# Substitutions in an antibody Fv against a Wallemia SH3 protein

The target was an SH3 domain-containing protein from the fungus Wallemia, possibly just one domain of it. Its binding site centred on a strand mixing acidic and hydrophobic residues, together with nearby loops.

Target sequence: MDLNIKDFAYNSADERYRGVYSNVASSVKTMLYDFEPENESELGVKQGQLVFIVDEFTQGWVVARRFKWFNARDDYELESVQGIIPFSYIDWEFSL

Starting Fv: VH: QVQLQQSGADLVRPGASVKLSCTASGFTPKIRFFHWVKQRPEQGLEWIGRIDLKTGETKYAPKFQDKATLTADTSSNTAYLQLSSLTSEDTAVYYCGRTAGIDSWGQGTTLTVSS VL: DIVMTQSQKLMSTSVGDRVSITCKASQIVDTFLAWYQQKPGQSPKPLIYLASKRHTGVPDRFTGSGSGTDFTLTINNVQSDDLADYFCLQQFYDVNTFGAGTKLELK

Here is the predicted structure of the unmutated complex.
């Protein structure tokens, strides 16, 4: 599952993206490893994939959503399904 | 483990409003959701809503949409529950909880609405 | 609105028994189902997360099972310390929902 990361980068001073860029950027991280789901609650992701972080869950799990798509106008859509991923599989130092 | 400290017990009259607080102690840069839960005497738990401390975004159970207002002060890691137009049905213990999994709970705040 | 039904409001048991407390969701919640224990005058204590996983410090005589809509908390070898109220919570939707609770008491 490949995302077009270039469609996500835009100038933070552009008024069309002001609130969206700020909010989305702080919630987006990348995955350090592939994560293969073992059940329906777990979110399958690939190493390097961007994910939207919803919140910590508990006991070393994090609730996240995948990006369905981006476009060049910095529009995006998250997949409707939430799932959990291991906290340690997320690159918390990543920043857009 | 983060501890949640809630404001003290309160006694109020019907028709008034009250604002309850819940403060997280300990350093946690990933604090987001604070939940509020109501428990009437000898009754079950009712989920009121939650607030994202970082963005201020709220979600409410439909029953509490017109009763409860959730706010937050990010600089103090404090979430607030305001209850309006109080009636005897609002007499309860109110708990706060944190994370999407609600894995930590405050000690509860007893609110008594008496005529 | 999703409804979480704990059909057993009160269960009487003896120390050493095996008891099962049920919780049924009116809509699919996958495995986003938690169980909490509450003793009189105390805050709820987390027992089970993701339907079947025990929180740190919870004795292994507590087991959770189920997925989708039908869930069970099983307590093997009931101890007097286990006499409490038990609540399920669905966390699949943004609006969370508790079950009404099940009280476990001695015969």

Every structure and binding effect described here was computed, and none was measured. Numbering runs sequentially along each chain, following no antibody scheme. Binder residues are marked VH or VL, and unmarked residues belong to the target. Each mutant was built from, and compared with, the best design so far, called the baseline.

## VL F32D and VL D94Y

VL F32, in CDR-L1, lay against target S41, F57 and I84, while VL D94 had no lasting contact. With aspartate and tyrosine in their respective places, the Fv was predicted to bind far worse. It could not be placed reliably on the target. A charge facing the hydrophobic F57 and I84 was a plausible cause, though neither substitution was tested alone.

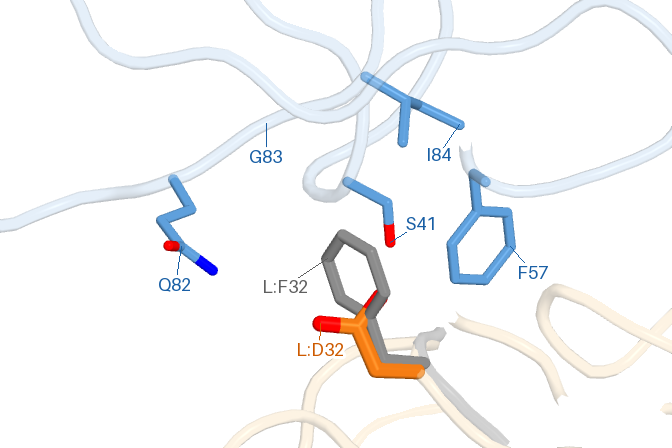
VL F32D near target S41, F57 and I84, with the old side chain gray, the new one orange and target residues blue. Dashes in these pictures mark polar contacts in a single prediction; the text counts only contacts that most of the models share.

## VH T99Y and VL Y49W

Both substitutions added bulk. VH T99 touched E56 and hydrogen-bonded to the F57 backbone, and the framework residue VL Y49 rested against T58 and Q59. Predicted recognition of the target deteriorated sharply. No trustworthy complex emerged, perhaps because the larger rings crowded the strand.

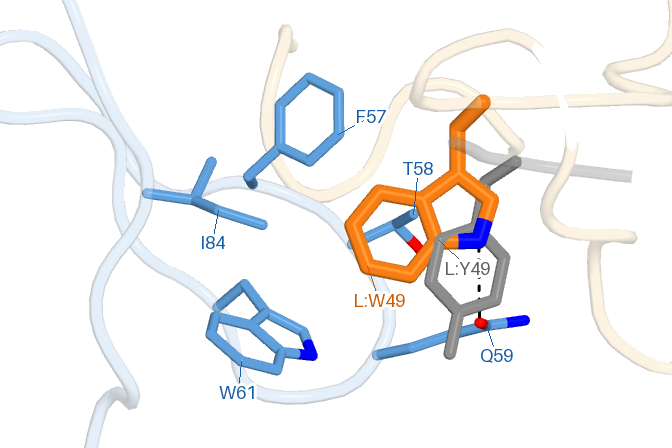
VL Y49W beside target F57, T58, Q59 and W61.

## VH G101L and VH D103I

In CDR-H3, VH G101 shared a backbone hydrogen bond with F57, and VH D103 hydrogen-bonded to T58. As for making both hydrophobic, the modelled result was much looser binding, with no dependable pose. Leucine may not have fitted where glycine did, and an isoleucine side chain cannot form aspartate's hydrogen bonds.

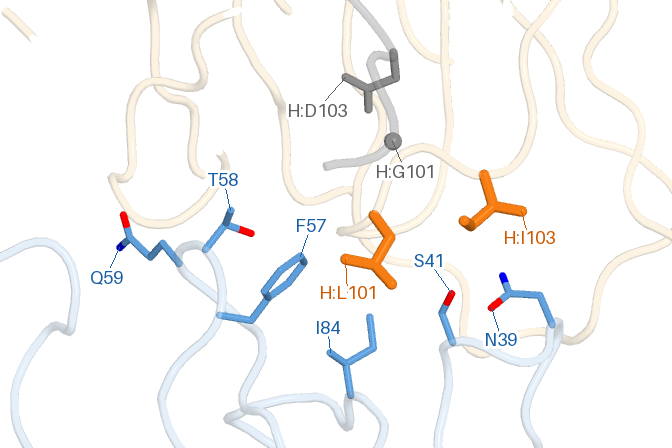
VH G101L and VH D103I near target F57, T58 and Q59.

## VL T31N and VL F32M

VL T31 hydrogen-bonded to S41, next to the VL F32 ring covering S41, F57 and I84. Against the baseline, these substitutions were predicted to make a better binder, and both were kept.

VL N31 still bonded to S41 and also reached N39, while VL M32 stayed against S41 and F57. Nearby, VL D30 gained a bond to the S41 backbone. Flexible methionine may have preserved the hydrophobic cover while letting the loop settle.

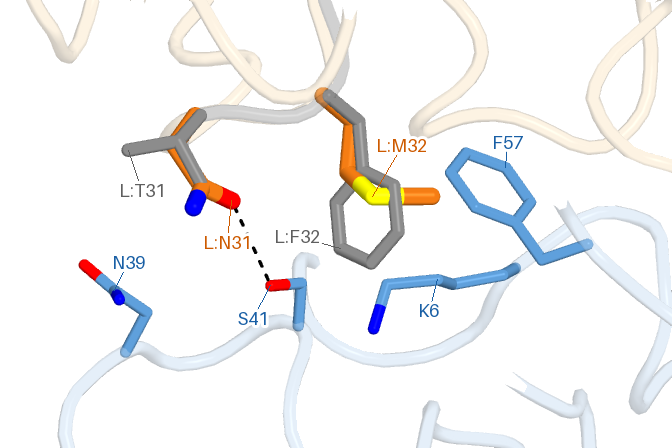
VL T31N and VL F32M with target N39, S41 and F57.

## VL D30K, VL N31G and VL F92Y

VL D30 hydrogen-bonded to the E40–S41 stretch but sat near the like charge of E40. VL N31 engaged N39 and S41, and VL F92 had no regular partner. With all three substitutions, the Fv was expected to bind far worse.

The pose shifted. VL K30 met E40 and VL Y92 reached V81 and Q82, but VL G31 only grazed the target, and VH R32 lost bonds to S27 and I53. Those losses apparently outweighed any benefit from reversing the charge.

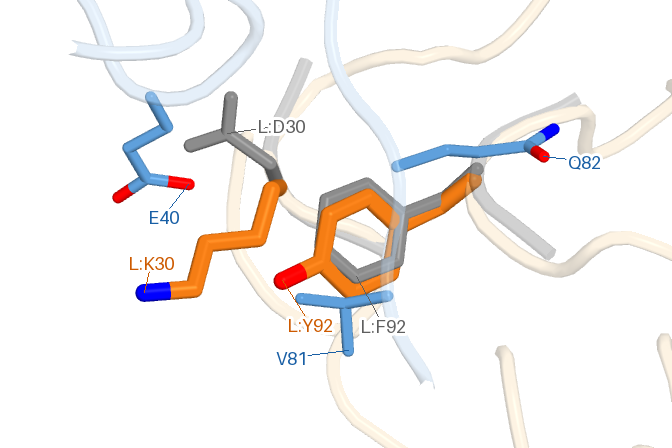
VL D30K and VL F92Y with target E40, V81 and Q82.

## VH T99A and VL D30S

This mutant trimmed VH T99, which contacted E56 and the F57 backbone, and neutralized VL D30 beside E40 and S41. Computed recognition improved, and the mutant became the baseline.

VL S30 retained a bond to the S41 backbone, whereas VH A99 merely brushed the strand and VL H55 lost contact with Q59. Relief of the repulsion with E40 was a likely explanation, although the alanine may have contributed.

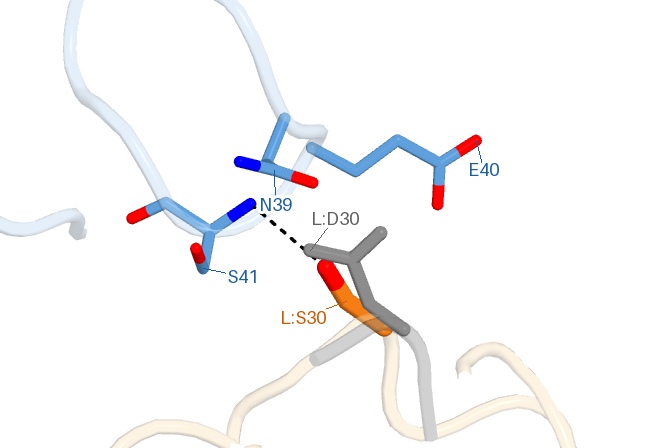
VL D30S beside target N39, E40 and S41.

## VH R32I, VH A99G and VL M32R

VH R32 hydrogen-bonded to S27, D55 and the backbones of I53 and V54. VH A99 skimmed the strand, and VL M32 covered S41, F57 and I84. For this trio, the prediction was a much looser hold, and no reliable complex formed. Removing the arginine's polar contacts could have hurt, as could again putting a charge against F57 and I84.

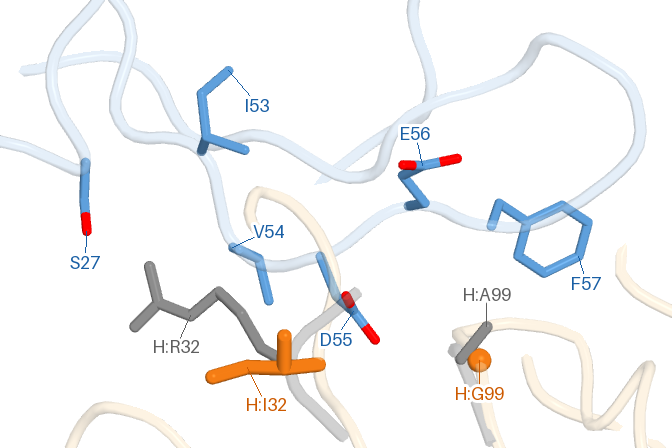
VH R32I and VH A99G with target S27 and I53 through F57.

## VH F34I, VL Y93F and VL V95P

None of the replaced residues, one in CDR-H1 and two in CDR-L3, touched the target consistently. Relative to the baseline, the mutant was predicted to be a better binder, and all three substitutions were carried forward.

The new residues made no lasting contacts either, but the pose moved. VH H35 gained a hydrogen bond to D55, and VH R50 gained a salt bridge to D55 and a bond to the V54 backbone. Meanwhile VH K30 left F87 and W92, and VH I31 left E56. The benefit was probably indirect, through loop shape or domain packing.

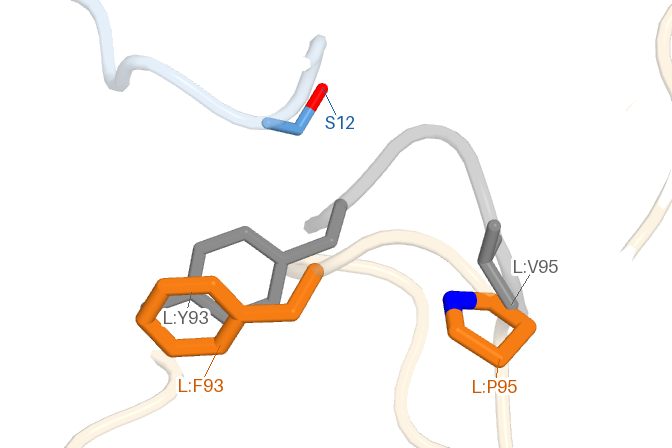
VL Y93F and VL V95P with target S12.

## VH H35I, VH A100E and VL F93Q

VH H35 bonded to D55, VH A100 held D55 and E56 through its backbone, and VL F93 had no steady partner. Once these were replaced, the Fv was predicted to bind far worse, and its placement was uncertain. Adding glutamate beside two target acids while removing a partner of D55 probably made a poor electrostatic match.

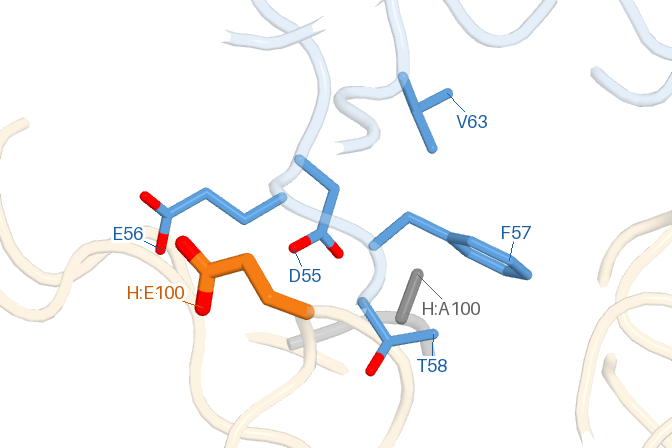
VH A100E near target D55, E56 and F57.

## VH A99Y and VL Y49F

VH A99 now sat against E56 and F57, and VL Y49 against T58 and Q59. With a ring added at the first and a hydroxyl removed at the second, modelled recognition deteriorated greatly.

VL F49 kept the same neighbours, and VH Y99 additionally reached T58. However, VH R98 lost its salt bridge to E56, and VH A100 its backbone bond to D55. The tyrosine probably displaced CDR-H3, trading polar anchors for extra surface contact.

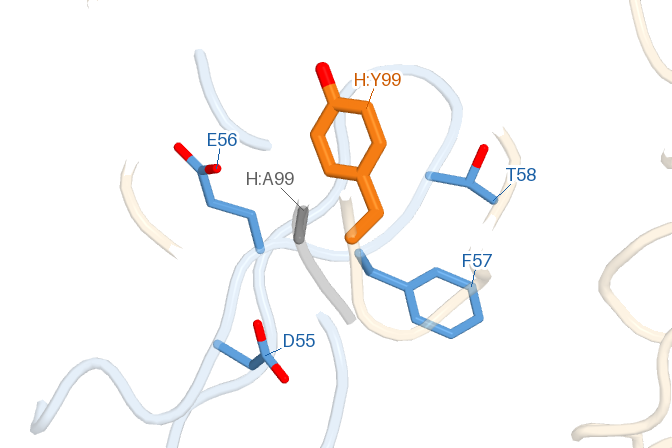
VH A99Y alongside target D55 through T58.

## VH T55I and VH E57F

In CDR-H2, VH T55 lightly contacted N23, S26 and S27, while VH E57 hydrogen-bonded to Y17. For their hydrophobic replacements, computed binding was far looser, with no convincing pose. This polar edge of the site may have offered greasy side chains little in return for the lost bond.

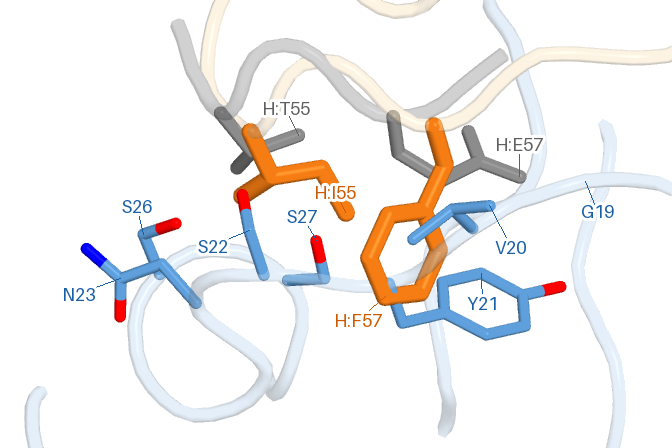
VH T55I and VH E57F near target Y21, N23, S26 and S27.

## VH A100V, VL S30N and VL Y49I

VH A100 lay bonded to D55 and E56, VL S30 skirted N39 through S41, and VL Y49 met T58 and Q59. Against the baseline, these substitutions were predicted to leave a far poorer binder. Without a credible complex the cause stayed unclear, but branched valine may have obstructed the close approach of the two backbones.

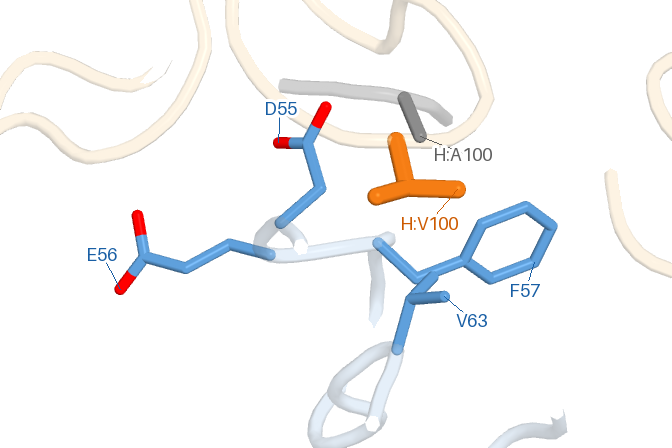
VH A100V near target D55, E56, F57 and V63.

## VH R50W and VH G101A

VH R50 engaged D55 and the V54 backbone, and VH G101 bonded to the F57 backbone. With both substitutions made, the Fv was expected to bind much worse.

In a shifted pose, VH W50 scarcely reached D55, and VH A101 touched F57 and T58 without the backbone bond. Losing the salt bridge was a likely cost, and even an added methyl may have crowded CDR-H3.

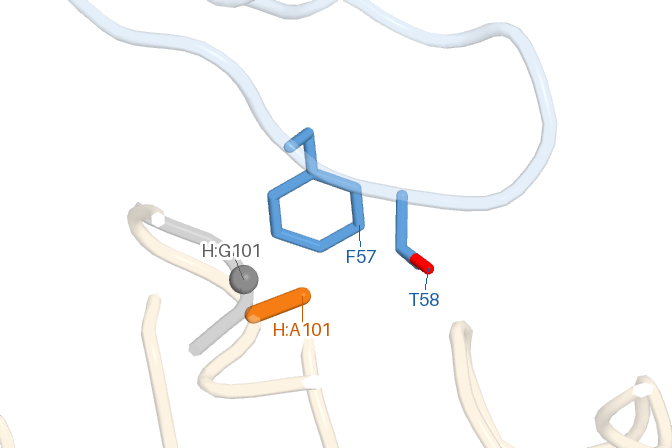
VH G101A beside target F57 and T58.

## VH K54I and VH I102L

VH K54 leaned on S26, whereas VH I102 had no persistent contact. Predicted recognition improved, and this pair entered the baseline.

VH I54 only brushed N23 and S26, and VH L102 still had no steady partner. The pose shifted and VH G101 lost its bond to F57, suggesting that this bond was dispensable. The contacts did not explain the gain.

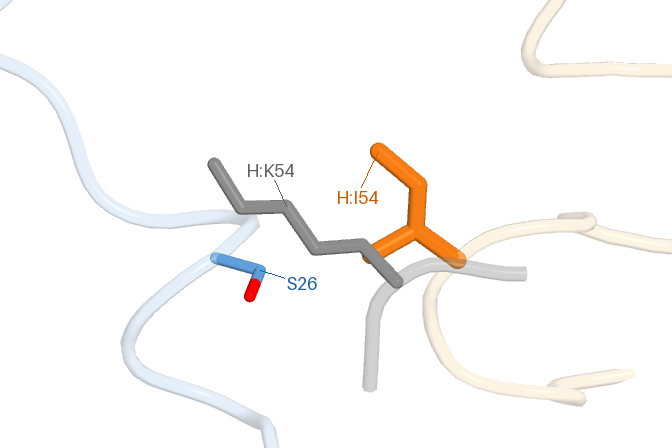
VH K54I beside target S26.

## VH R32L and VL N31I

VH R32 now hydrogen-bonded to S27 and the S26 backbone, and VL N31 to S41. For these two hydrophobic substitutions, the prediction was looser binding.

As the pose moved, VH L32 just grazed E56 and VL I31 rested on N39. New contacts, including a salt bridge from VH K30 to E93, apparently did not repay the lost hydrogen bonds.

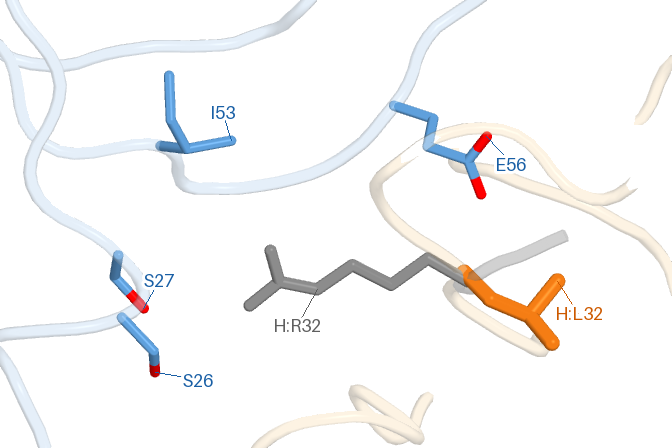
VH R32L with target S26, S27, I53 and E56.

## The final design and what the target wants

The best design carried VH F34I, VH K54I, VH T99A and VH I102L, with VL D30S, VL T31N, VL F32M, VL Y93F and VL V95P. It was predicted to bind far better than the starting Fv, through a confidently modelled interface.

Final Fv: VH: QVQLQQSGADLVRPGASVKLSCTASGFTPKIRFIHWVKQRPEQGLEWIGRIDLITGETKYAPKFQDKATLTADTSSNTAYLQLSSLTSEDTAVYYCGRAAGLDSWGQGTTLTVSS VL: DIVMTQSQKLMSTSVGDRVSITCKASQIVSNMLAWYQQKPGQSPKPLIYLASKRHTGVPDRFTGSGSGTDFTLTINNVQSDDLADYFCLQQFFDPNTFGAGTKLELK

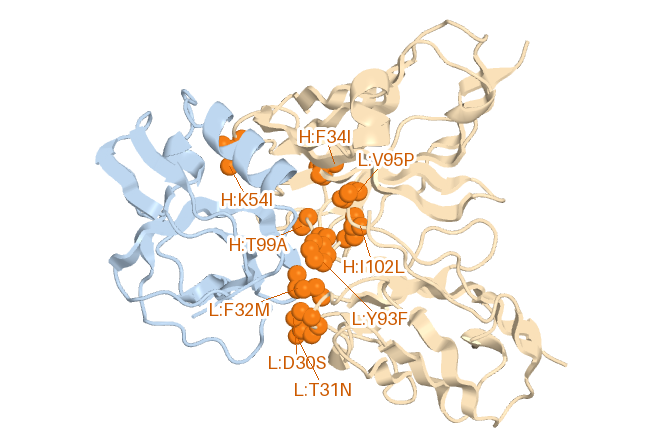
The final complex, with the target pale blue, the binder pale orange and side chains that differ from the start as orange spheres.

The predictions favored positive and polar partners along the target's acidic strand: VH H35 and VH R50 at D55, VH R98 at E56, and VH D103 at T58. They also favored small residues at VH 99–101, where the backbone of VH A100 met the strand. Around F57 and I84 they preferred uncharged, hydrophobic cover from VL M32 and VL L50, with VL Y49 retained beside T58 and Q59. At the edges they favored hydrogen bonds, from VH R32 to S26 and S27 and from VL S30 and VL N31 to S41.

The features to avoid appeared to be bulk or added negative charge at VH 99–101, either charge at VL 32, and hydrophobic replacements for hydrogen-bonding side chains. Because substitutions always came in groups, these preferences remained inferences about individual positions.